# Binding a loop phenylalanine on Diedel

A phenylalanine in a loop of Diedel, a protein from Drosophila melanogaster, lay at the center of the site covered by a 65-residue minibinder. All structures and outcomes described here were predicted by computation, and none was measured.

Target sequence: ECCTSRELVEFKMDRGDCEAVRAIENYPNGCEVTICADGVAQLGAYCGQGSCNIFGCNCDGGCLSGDWSQEFVRRNQQYGIQIIKVTRLPF

Starting binder: NKELVRMGLNFIKQNFPVGSEEFYFNYIMLMRAAAMGLTRDDLPEFIEIVRKRAERVRREEALSQ

The two are predicted to dock like this:
């Protein structure tokens, strides 16, 4: 099993700034962040629960799981996330 | 490590047409691994990944209606 997929989420926030959710500003009036399926900003190279091989496969504990951008919105309700566009990336 | 990348790329070409989605996926996987420090010891795993994907595609095509 390989955990290479991610989602690029482009969104606006009613409250707070892009950095509050580990996003960057996406000119002119929004934010963008790459997330794993658990709705959390991707910090490593792959979306495994634990370590993966160099190809992003055989990850310890399998892949992070959840409903992607919907999970991101749910986790960040305090900021009033409004999704503009979601792009599923195979890498 | 250009030689390892070339070897991996040649193996992808043996299994998928250039320009196919499968070719592109495996090509990107190889290139990311190269950027992260691909070594000779990694090639057997890459070859197995490509082989498994090729077998899955053939099996799915055989089951297609």
């Amino acid at each position: 099993e390989c955990c290479t997929s991610r989602e690029l989420v482009e969104f606006k926030m009613d409250r707070g700034d892009c950095e509050a959710v580990r996003a960057i500003e996406n000119y002119p009036n929004g934010c963008e962040v790459t997330i794993c399926a658990d709705g959390v900003a991707q910090l490593g190279a792959y979306c495994g629960q634990g370590s993966c091989n160099i190809f992003g496969c055989n990850c310890d504990g399998g892949c992070l799981s959840g409903d992607w951008s919907q999970e991101f919105v749910r986790r960040n309700q305090q900021y009033g996330i409004q999704i503009i566009k979601v792009t599923r990336l195979p890498f | 490590n250009k030689e390892l990348v070339r070897m991996g790329l040649n193996f992808i070409k043996q299994n998928f047409p250039v320009g196919s989605e499968e070719f592109y996926f495996n090509y990107i996987m190889l290139m990311r691994a190269a950027a992260m420090g691909l070594t000779r010891d990694d090639l057997p795993e890459f070859i197995e990944i490509v082989r498994k994907r090729a077998e899955r595609v053939r099996r799915e095509e055989a089951l297609s209606q």

That residue, the target's Phe55, was surrounded by the binder's Met29 and Ala33 from helix 2, Leu38 from a loop, and Asp42, Glu45, Phe46 and Ile49 from helix 3. Helix 2 also reached the target's Tyr46, Ile54, Pro90 and Phe91.

## L38I

The L38I swap was computed to be neutral. In the binder's loop, isoleucine rested against the target's Phe55 as leucine had, suggesting that either branching pattern could serve there.

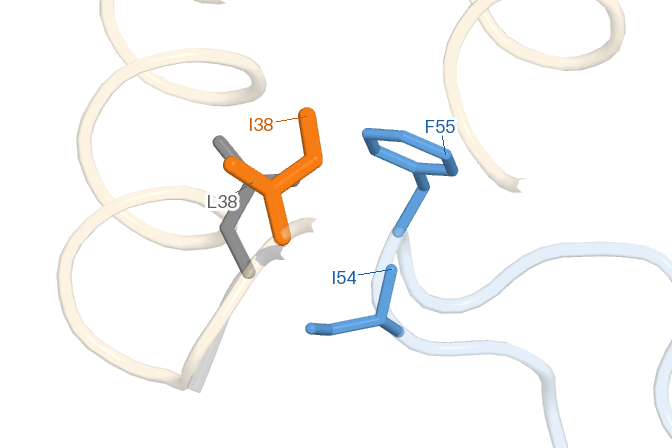
L38I beside the target's Ile54 and Phe55, with the old side chain in gray, the new one in orange and target residues in blue. In every panel, a dashed line is a polar contact in that particular model; some don't hold up in repeat predictions, and the text doesn't count them.

## M36K

The M36K mutant was predicted to bind about as well as the starting design. The binder's Met36 had lain against the target's Tyr46 and Ile54. Lysine still touched Ile54 and hydrogen-bonded to Tyr46, apparently an even trade of packing for a polar contact.

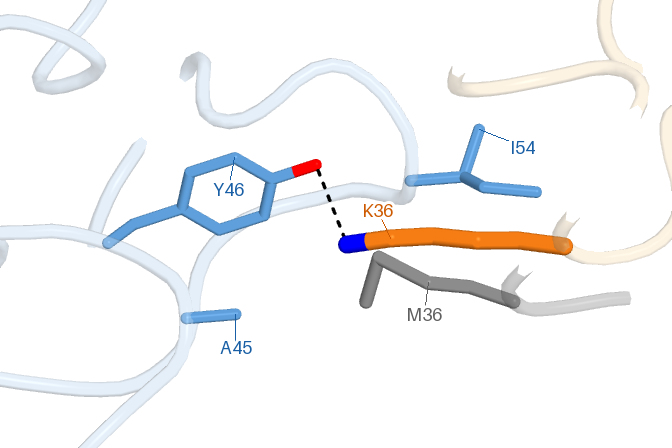
M36K with the target's Ala45, Tyr46 and Ile54.

## I47K

Swapping in lysine at binder position 47, in helix 3, was computed to be strongly unfavorable. Ile47 had made no lasting contact with the target, yet the mutant could not be placed reliably. A charge there may have disturbed the binder's own hydrophobic packing.

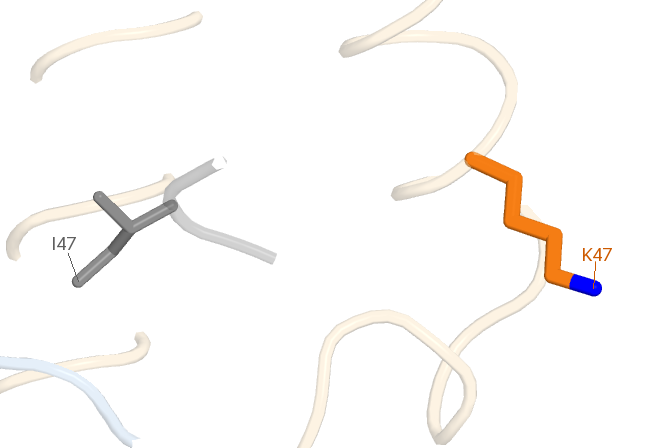
I47K, with the old binder overlaid on the new pose and no target residue near enough to draw.

## Y24D+F25Y+I47K

The Y24D+F25Y+I47K mutant was predicted to bind far worse, and its position on the target was uncertain. Of the binder residues replaced, only Phe25 had steadily touched the target, at Pro90 and Phe91. Since I47K had been damaging alone, the helix 2 swaps could not be judged.

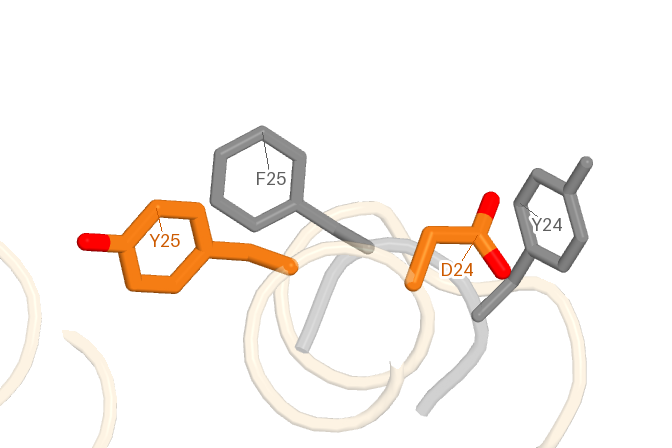
F25Y and Y24D, with the old binder overlaid on the new pose and no target residue within drawing range.

## M36R

M36R left predicted binding essentially unchanged. Arginine kept methionine's contact with the target's Ile54 but not with Tyr46. As with lysine, the hydrocarbon stem of a long, charged side chain may have stood in for methionine.

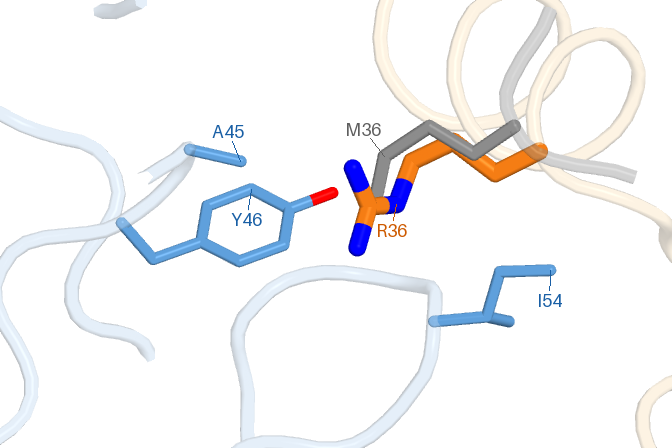
M36R with the target's Ala45, Tyr46 and Ile54.

## F25L

The computed effect of F25L was negligible. Leucine took over phenylalanine's contacts with the target's Pro90 and Phe91, so this nonpolar patch did not seem to require an aromatic partner.

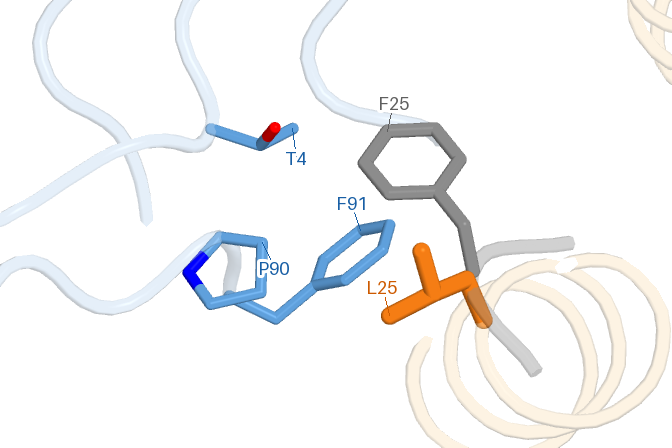
F25L with the target's Thr4, Pro90 and Phe91.

## F25E+F46Q+R53I

Together, F25E+F46Q+R53I were computed to be highly unfavorable, and no dependable binding mode emerged. The binder's Phe25 had met the target's Pro90 and Phe91, its Phe46 had met Phe55, and its Arg53 had grazed Cys2. Making both aromatic residues polar plausibly removed useful packing, though no single swap could be blamed. The starting design remained the best so far.

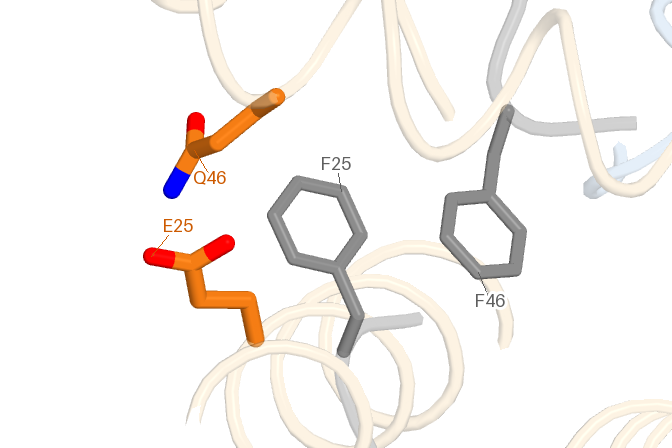
F25E and F46Q, with the old binder overlaid on the new pose and no target residue close enough to show.

## N10D+F25Y+M29Y

The N10D+F25Y+M29Y mutant was predicted to bind better and became the best design so far. The binder's Tyr29 preserved methionine's contacts with the target's Phe55 and Phe91 and added a hydrogen bond to the Phe55 backbone. Its Tyr25 lay against Phe91, while position 10, in helix 1, stayed out of the interface. The target's Phe91 also gained the binder's Asn26 and Arg53 as partners and lost Ile28.

A ring for packing and a hydroxyl for bonding made Tyr29 a plausible source of the gain, but that swap was never tested alone.

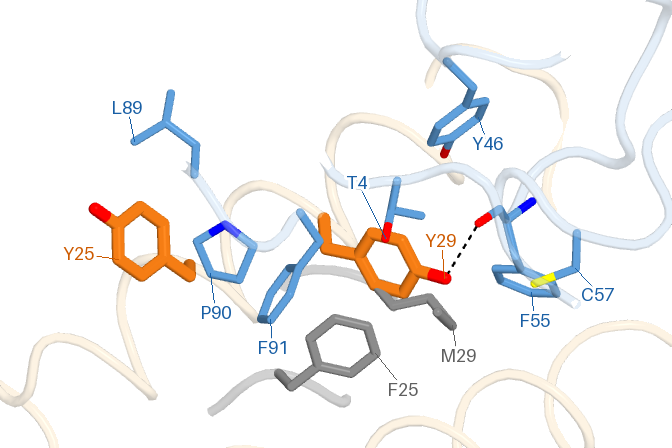
M29Y and F25Y amid target residues including Tyr46, Phe55, Pro90 and Phe91.

## Y25E+Y29L+E61K

Against this new best design, Y25E+Y29L+E61K was computed to be neutral and was not kept. The binder's Glu25 still touched the target's Phe91, and position 61, in helix 3, still had no steady target contact. Leu29 stayed against the target's Phe55 but gave up the hydrogen bond and the Phe91 contact.

Elsewhere, the binder's Tyr24 and Ile28 picked up Phe91, and its Glu45 hydrogen-bonded to the target's Asn58. These contacts may have offset the losses.

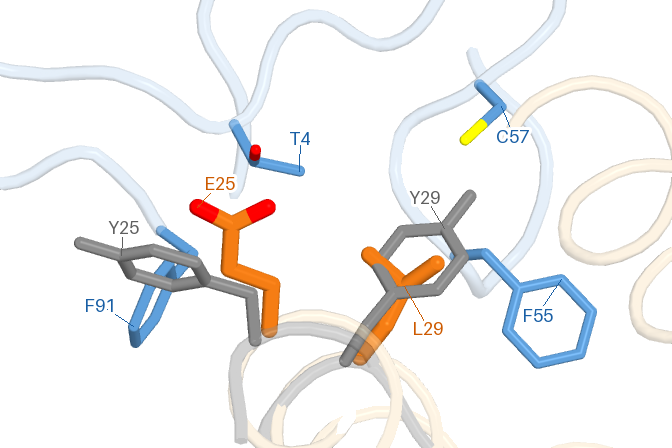
Y29L and Y25E near the target's Thr4, Phe55, Cys57 and Phe91, with the old binder overlaid on the new pose.

## M36L

The M36L swap was computed to be favorable and was carried forward. Methionine had touched the target's Ala45, Tyr46 and Ile54, and leucine kept only Tyr46 and Ile54, so added contacts were not the explanation. Being less flexible than methionine, lysine or arginine, leucine may have settled onto this nonpolar surface at lower cost.

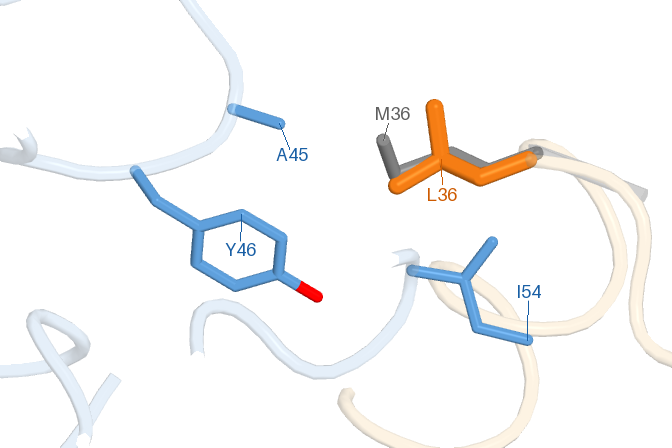
M36L with the target's Ala45, Tyr46 and Ile54.

## Y27E

With Y27E, the design was predicted to bind neither better nor worse, and the swap was dropped. Neither side chain at this helix 2 position steadily engaged the target, although the binder's Tyr25 lost a contact with the target's Pro90.

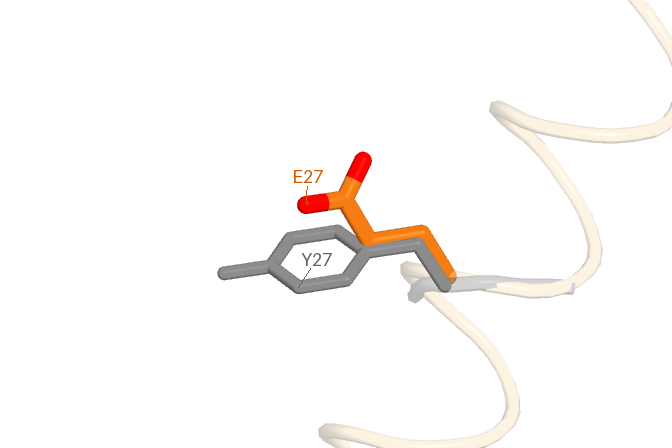
Y27E, with no target residue near enough to draw.

## A33L

A33L made little difference to predicted binding and was not retained. Alanine had touched the target's Phe55, and leucine reached Ile54 as well. However, the binder's Leu38 and Phe46 lost contact with Phe55, so the extra bulk seemed only to redistribute the packing.

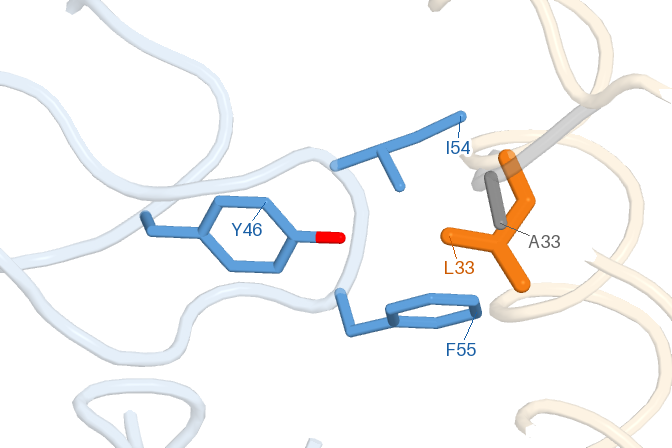
A33L with the target's Tyr46, Ile54 and Phe55.

## Y25V

The Y25V mutant was predicted to bind much worse than the best design so far. The binder's Tyr25 had covered the target's Pro90 and Phe91, whereas valine gave no trustworthy placement. Leucine and, alongside other swaps, glutamate had been tolerated here in earlier designs, so valine's short reach or the poor fit of its β-branched shape in a helix was a likelier cause than loss of the ring.

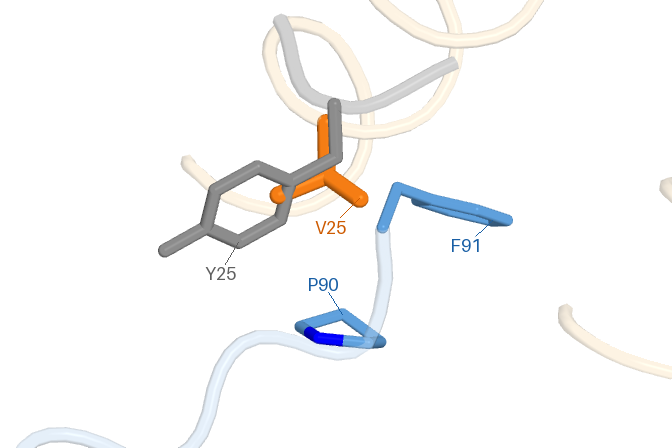
Y25V with the target's Pro90 and Phe91.

## N26T

N26T, in helix 2, was computed to be favorable and was kept. Threonine only brushed the target's Phe91, as asparagine had, so its own contacts did not explain the gain. The effect may have been indirect: the binder's Tyr29 reached the target's Thr4 and Tyr46, and its Ile49 met Phe91 as Tyr25 lost that contact.

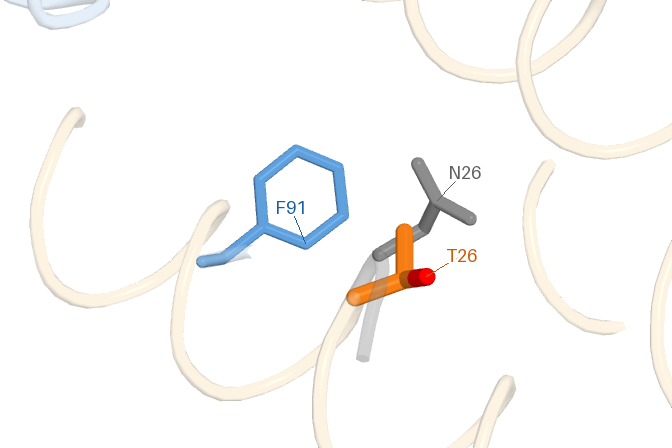
N26T with the target's Phe91.

## The final design and what Diedel wants

The best design overall carried N10D+F25Y+N26T+M29Y+M36L and was predicted to bind far better than the start, with a confidently modelled interface.

Final binder: NKELVRMGLDFIKQNFPVGSEEFYYTYIYLMRAAALGLTRDDLPEFIEIVRKRAERVRREEALSQ

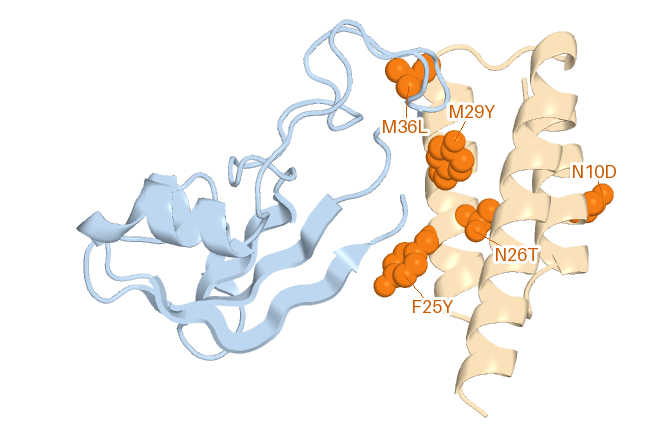
The final complex, with the target in pale blue, the binder in pale orange and side chains that differ from the start as orange spheres.

The predictions favored a largely nonpolar enclosure for the target's Phe55, built from binder positions 29, 33, 38, 46 and 49 together with Asp42 and Glu45. Tyrosine at 29 bridged the target's Phe55, Tyr46 and Phe91 and supplied a backbone hydrogen bond, though leucine was tolerated in one combination. Alanine sufficed at 33, and either leucine or isoleucine at 38. On the flanks, the predictions favored leucine at 36 against the target's Tyr46 and Ile54, threonine at 26, and a side chain longer than valine at 25, near the target's Pro90.

Positive charge at binder position 36 brought no predicted benefit. The predictions argued against valine at 25, against the combination that made 25 and 46 polar while replacing Arg53, and against lysine at 47, even though that position lay outside the interface.